User: The target is a DUF1694 domain-containing protein from Bacillaceae: MAGNKVEDYLIKGIYGEKQIKIEERNIFLGTIRERVEIALTTSQVMANSIYPLVEKSINVKNVTLLLNGTLPYHSISKYILMAKKKNIQFSLVNNLPVPTPIGLVVTHNSAVDKNEIFIKDDLYNSTNF
The starting nanobody, numbered sequentially along its chain, is: QVQLQESGGGLVQPGGSLRLSCAASGFTFRTAFVSWVRQAPGEGREWVSSISGGDGLTYYADSVKGRFTIARDNVKNTLYLLMDSLKSDDTAVYYCARLDLGSYPPSWSWGQGTQVTVSS

Folding the sequences together gives this model.
């Protein structure tokens, strides 16, 4: 896993369309909201068990698993093993300019615009209004 | 609706200490991802520190590590920033912020800010 320097990220942003959605990319571990199949918060990733809906979601073709590299390795290792068993690409994302509450994202290469991408259990950080 | 109200700012000498508070309502505070962000005169906003609700993880910008401590009180629904060894570079309006992951796209809610001035 190669960590990208901030300078490299800025240079690519100047010359590419990724600059357009920088806040979303900082939140979603490098991808944008429209491409997200499912996401977990850091609290959900740190739970003892793999979320079954995440395991189900990686059966979709052309998805990548993005993992928040700032989390303790023992919390993310179960998802890395899952990705390896299913032969899907994964990436540990470090060096974001600001922290994010997102711990894991299953992302497509193109827009899918799913309305529901979170599992809204007790560990999920959302309002109920 | 989400409401965030900062307090505790003031004028302090270099090397001094302050405690900022942020009273929160309108969302489930104990599991929220909440942050302190500051804005110095004539500059953009600078992220300072964050705390995750469920896992208890804390995060600090390099510029404040070792000097600032973020904390939350889930009984009082209050976020704190304990600032020690203050420098003139810390002069800014400090905002409390909460990320709403449920919006499409996700969005930040901000308080009105509290002024911290470190006079040299």

Model: All structures and outcomes here are predictions and may not reflect real binding.

User: The first candidate is D55L/P106E. Binder D55 in CDR2 hydrogen-bonds to target T42 and S43 and touches M46, while P106 in CDR3 rests on target F28. Would the pair bind any differently from the start?

Model: Yes, more weakly by prediction, so the start remains the template, the best design so far. No reliable pose emerges. Leucine cannot make aspartate's side-chain hydrogen bonds, and glutamate is a poor partner for an aromatic face, so either change could be responsible.

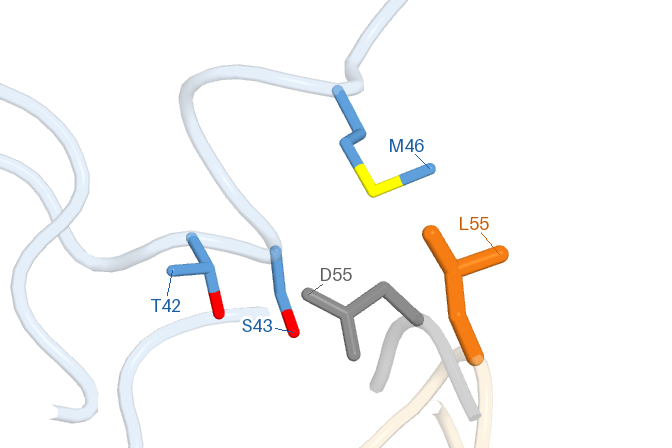
D55L is overlaid on the earlier pose, with the old side chain gray, the new one orange, and target T42, S43 and M46 blue. Each close-up shows one of several predicted models, with close polar atoms joined by dashes; the text counts only contacts that most of the models share.

User: Binder G54 in CDR2 only grazes target S43. Would G54S count as affinity-maturing?

Model: No, predicted affinity stays flat, and the template is unchanged. The pose shifts and S54 forms a main-chain hydrogen bond with target N128, apparently for no net gain.

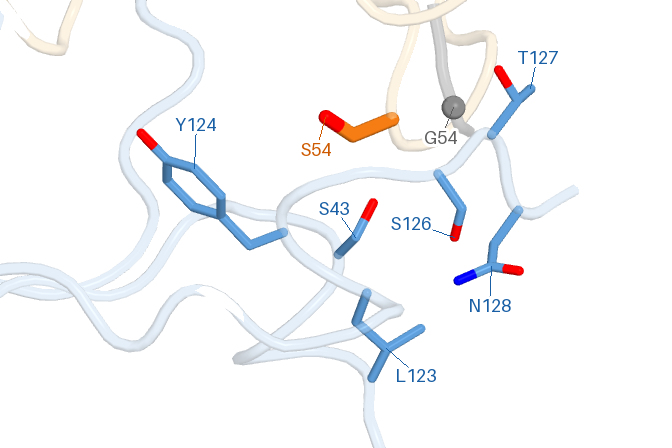
G54S is shown in the new pose with target S43 and N128.

User: Binder F33 in CDR1 lies against target P99, T100 and P101. Could you assess whether F33E makes a better or a worse binder?

Model: A worse binder, as modelled, and its placement becomes uncertain. Proline rings pair well with aromatic faces, so a carboxylate probably sacrifices that packing while being costly to bury.

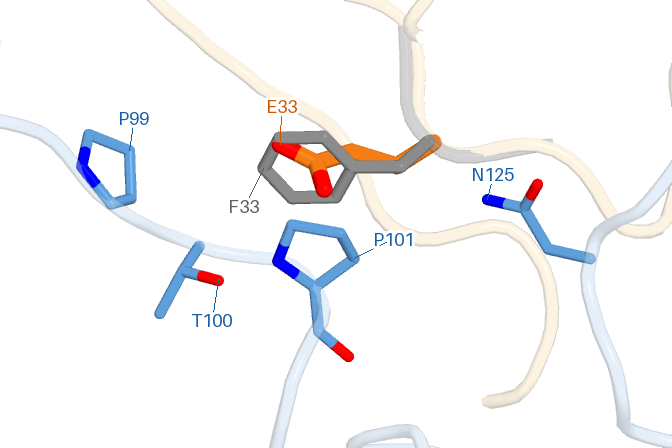
F33E is overlaid on the earlier pose with target P99, T100 and P101.

User: F33N/S50K replaces that same ring along with CDR2's S50, which brushes target P99. Is this candidate worse at binding than the template?

Model: Yes, it is predicted to be worse, with no dependable pose. Asparagine probably cannot cover the prolines as phenylalanine does, and lysine may crowd them, but the effects cannot be separated.

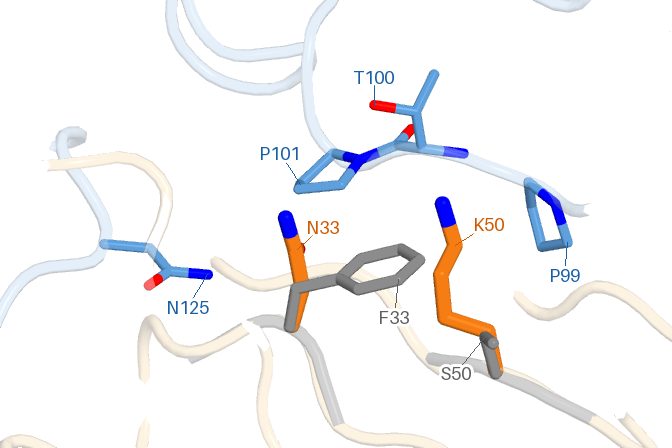
F33N/S50K is overlaid on the earlier pose with target P99, T100 and P101.

User: F33L/Y104W alters the ring on the prolines and CDR3's Y104, which leans on target R33 and hydrogen-bonds to D113. Good idea or bad idea for binding?

Model: Bad idea; computed binding drops, and the docking is unresolved. Leucine may be an inadequate substitute for a flat ring, or tryptophan may be too bulky beside target R33.

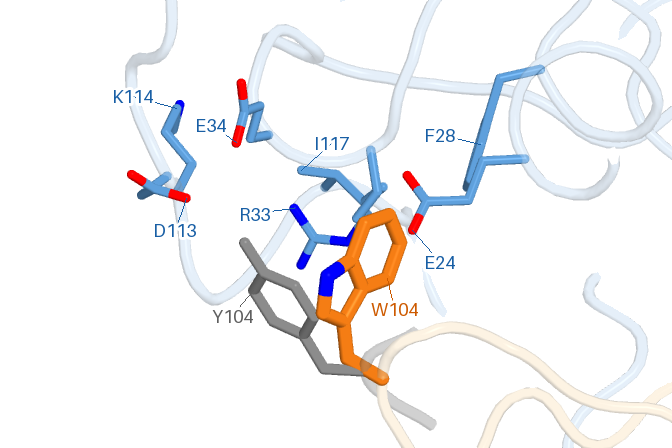
Y104W is overlaid on the earlier pose with target R33, E34 and D113.

User: In CDR2, G54 lightly touches target S43, and L57 skims target M46 and L71. Would G54D/L57S bind any differently from the template?

Model: Yes, it is expected to bind more weakly, and no clear pose is found. A second carboxylate beside binder D55 could disturb the loop, while serine removes nonpolar surface near target M46.

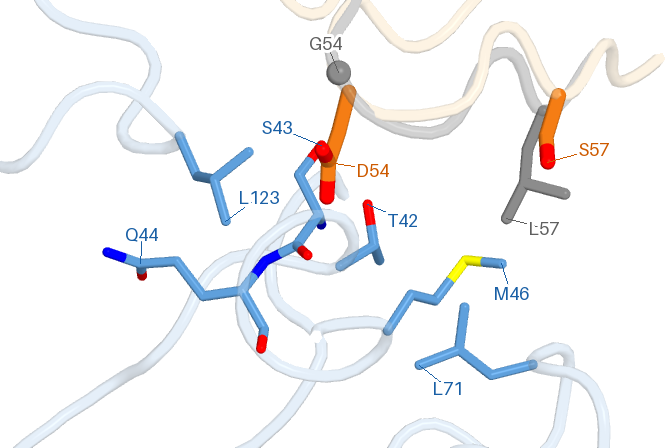
G54D/L57S is overlaid on the earlier pose with target S43, M46 and L71.

User: Binder A32 in CDR1 has no consistent target contact, while L101 in CDR3 nestles against target P101, I102 and F118. Would A32N/L101D mature affinity?

Model: No, it erodes predicted affinity and leaves the pose in doubt. Putting a charge into that hydrophobic patch is the likelier cause, although A32N may contribute.

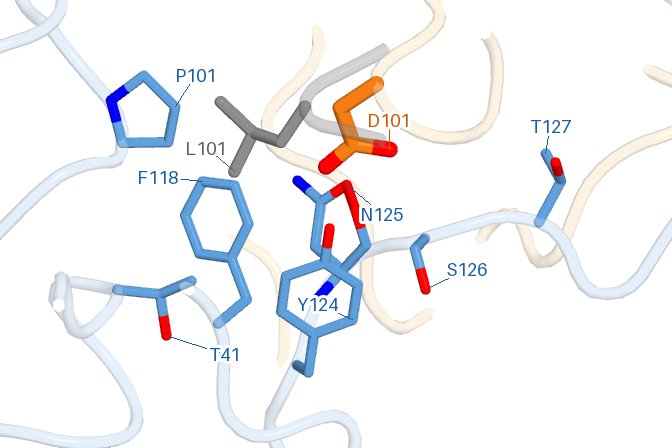
L101D is overlaid on the earlier pose with target P101 and F118.

User: In CDR1, T28 makes no lasting contact and T31 rests against target N125. Does T28I/T31V make a better or a worse binder?

Model: Neither; it stays comparable in the predictions and is not carried forward. Binder I28 still finds no steady partner, and V31 keeps the contact with target N125, probably because valine resembles threonine in shape.

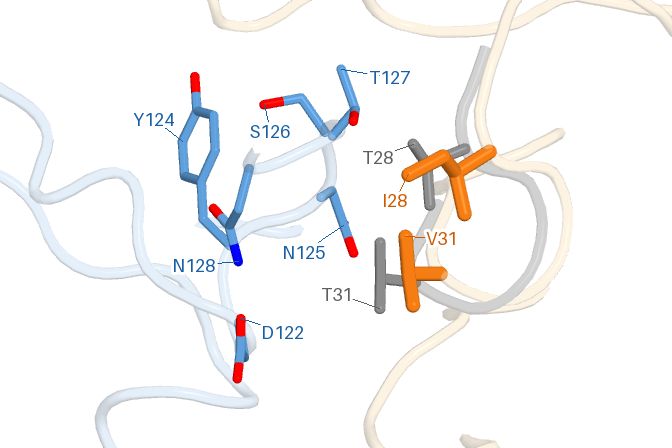
T28I/T31V is shown with target N125, S126 and T127.

User: Binder R98 in CDR3 has no regular partner on the target. Is R98N worse at binding than the template?

Model: No, they are modelled as comparable, and the template keeps R98. The pose moves, but N98 also lacks a stable contact, suggesting that this template depends little on the charge.

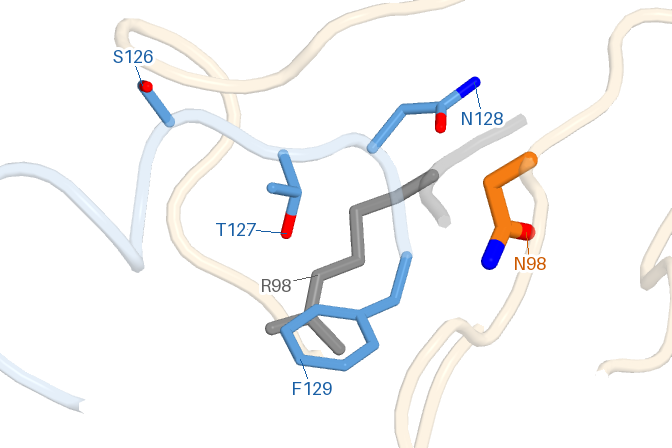
R98N is shown with target S126, T127, N128 and F129.

User: G54S/S103P changes the glycine that grazes target S43 and a CDR3 serine with no persistent contact. Good idea or bad idea?

Model: Good idea, predicted affinity rises, and this becomes the template. In a shifted pose, binder S54 hydrogen-bonds to target S43, P103 has no steady contact, and binder Y104 loses its bond to target D113. Since G54S alone is neutral, the proline seems to matter, by itself or together with S54, perhaps by stiffening CDR3.

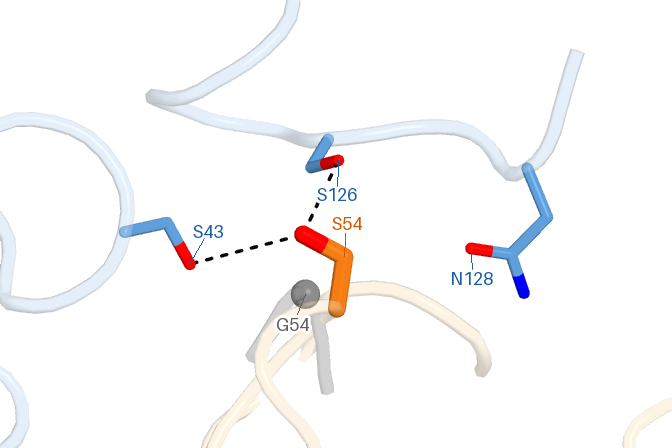
G54S is shown in the new pose with target S43, S126 and N128.

User: Binder G53 in CDR2 makes no stable target contact. Would G53F bind any differently from the new template?

Model: Yes, far more weakly by prediction, with no trustworthy pose. Lost contacts cannot explain this. The loop may need glycine's backbone freedom, or there may be no room for a ring.

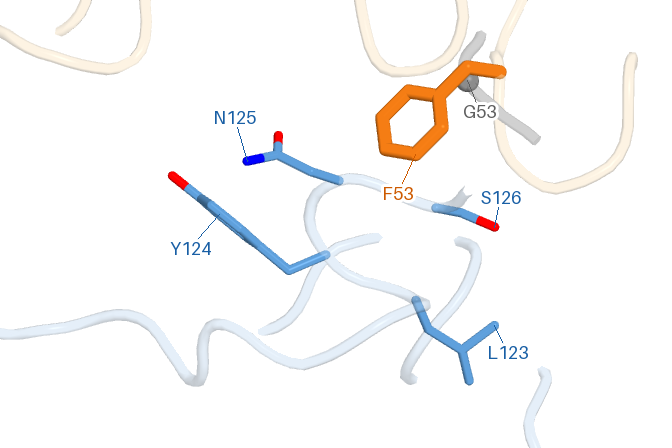
G53F is overlaid on the earlier pose with target L123, Y124, N125 and S126.

User: In CDR3, L99 sits against target I27 and P101, and Y104 against target R33. Would L99I/Y104L be considered affinity-maturing?

Model: No, it sharply erodes computed affinity, and the binder has no convincing placement. Isoleucine branches closer to the backbone and may fit the nonpolar patch badly, or leucine at 104 may not suit its polar surroundings.

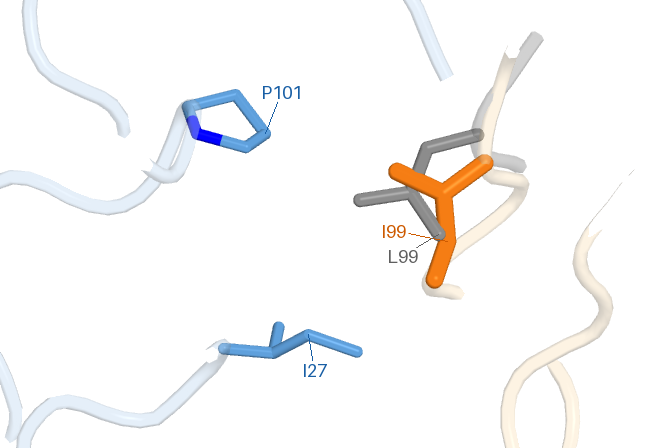
L99I is shown with target I27 and P101.

User: In this template, binder D55 hydrogen-bonds to target T42 and S43, with backbone atoms also taking part. Could you assess whether D55L alone makes a better or a worse binder?

Model: A much worse binder, as modelled, with no settled pose. This isolates the change at 55: leucine is similar in size, so the likely loss is the carboxylate's hydrogen bonding to the target's hydroxyls and backbone.

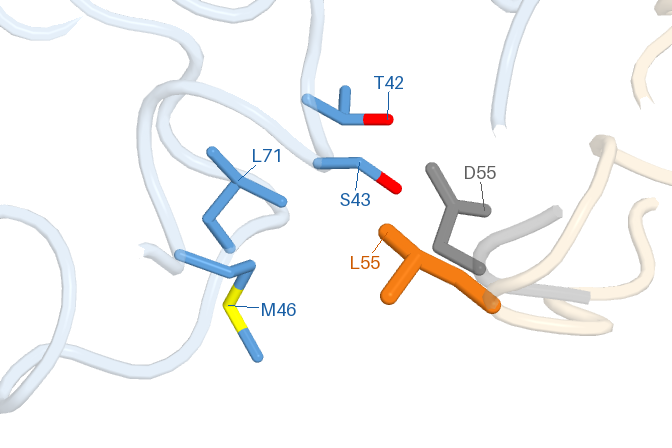
D55L is shown with target T42, S43, M46 and L71.

User: Binder Y104 lies along target R33. Is Y104K worse at binding than the template?

Model: No, it is predicted to be better and becomes the template. The pose shifts, K104 lies against target R33 and hydrogen-bonds to N115, and binder P105 gains contact with target E24. Lysine's flexible chain seems to preserve packing while reaching a new partner, and the gains apparently outweigh having two positive charges close together.

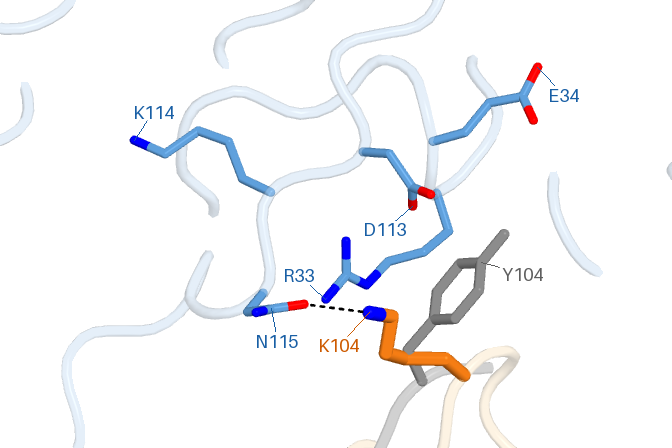
Y104K is shown with target R33, D113 and N115.

User: Binder T31 now only brushes target N125 and S126, while L99 presses on target I27 and P101. T31L/L99Y: good idea or bad idea for binding?

Model: Bad idea; expected binding drops steeply. Binder L31 skims target D122 and N125, and Y99 keeps leucine's partners. In CDR2, however, S52 and D55 lose their hydrogen bonds to target T42, and D55's backbone loses its bond to target S43. One or both larger side chains may lever that loop out of position.

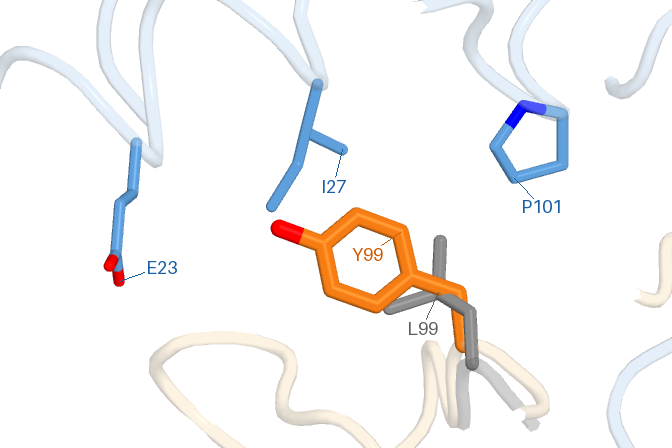
L99Y is shown with target E23, I27 and P101.

User: Binder S52 in CDR2 hydrogen-bonds to target T42. Would S52T bind any differently from the template?

Model: Yes, far more strongly by prediction, making it the template. T52 gives up that bond and only lightly touches target T42 and T100. The gains appear in CDR1, where G26 and T28 form backbone-to-backbone hydrogen bonds with target F129 and T127 respectively, and T28 settles against target S126. The added methyl may adjust how the binder sits, but its own contacts do not explain the improvement.

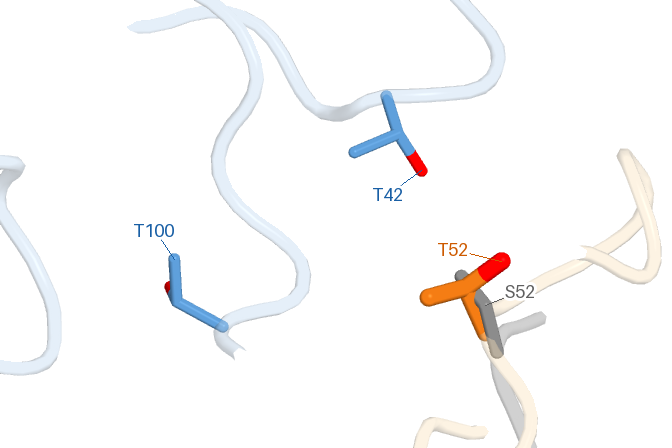
S52T is shown with target T42 and T100.

User: Binder T28 has those contacts with target S126 and T127, while CDR2's Y59 hydrogen-bonds to target T70 and lies against T70 and P99. Would T28I/Y59M mature affinity?

Model: No, it greatly erodes predicted affinity. I28 touches target F129 instead, and M59 scarcely reaches target P99. Hydrogen bonds from binder G26, T31 and D55 to target F129, S126 and T42, respectively, disappear. Losing tyrosine's ring and hydroxyl could be responsible. So could I28, which is tolerated in the earlier T28I/T31V candidate but now replaces an engaged residue.

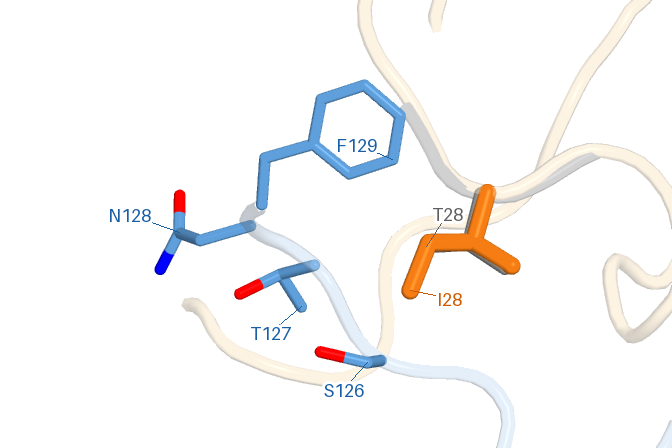
T28I is shown with target S126, T127 and F129.

User: Which design comes out best overall?

Model: The one carrying S52T/G54S/S103P/Y104K, which has a confidently modelled interface and is predicted to bind far better than the start: QVQLQESGGGLVQPGGSLRLSCAASGFTFRTAFVSWVRQAPGEGREWVSSITGSDGLTYYADSVKGRFTIARDNVKNTLYLLMDSLKSDDTAVYYCARLDLGPKPPSWSWGQGTQVTVSS

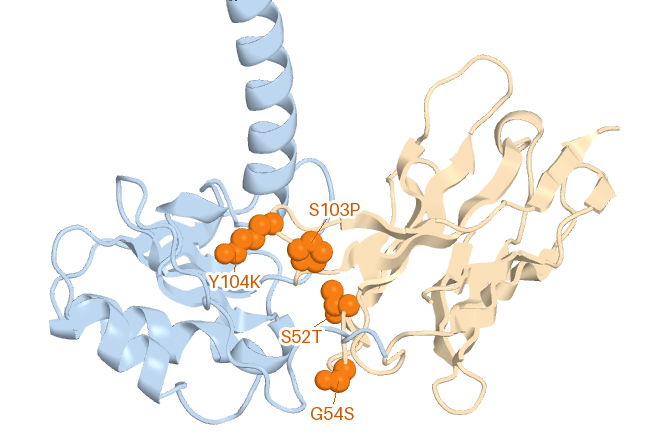
The final complex shows the target in pale blue and the binder in pale orange, with S52T/G54S/S103P/Y104K as orange spheres.

User: What does this target want from a binder?

Model: The predictions favor aromatic cover for the target's proline-rich stretch from V98 to P101, supplied by binder F33, W47 and Y59, although W47 is never varied. In CDR3, they favor keeping leucine at 99 against target I27 and P101, and at 101 against target P101, I102 and F118. Binder P105 and P106 extend the packing to target I20, E24, I27 and F28.

Around this core, they favor polar partners: aspartate at 55 for target T42 and S43, serine at 54 for target S43, and lysine at 104 to reach target N115. The target's tail, N125 to F129, is held by hydrogen bonds from binder G26, T28, T31, R98, L99 and D100, many involving backbone atoms. Threonine at 52, glycine at 53 and probably proline at 103 seem to help indirectly, through loop shape or positioning.

The clearest things to avoid in the binder are a negative charge at 33, a bulky ring at 53 and a nonpolar replacement at 55. Paired changes also argue, less certainly, against other nonaromatic residues at 33, reshaping L99, charging L101 or removing the ring at 59.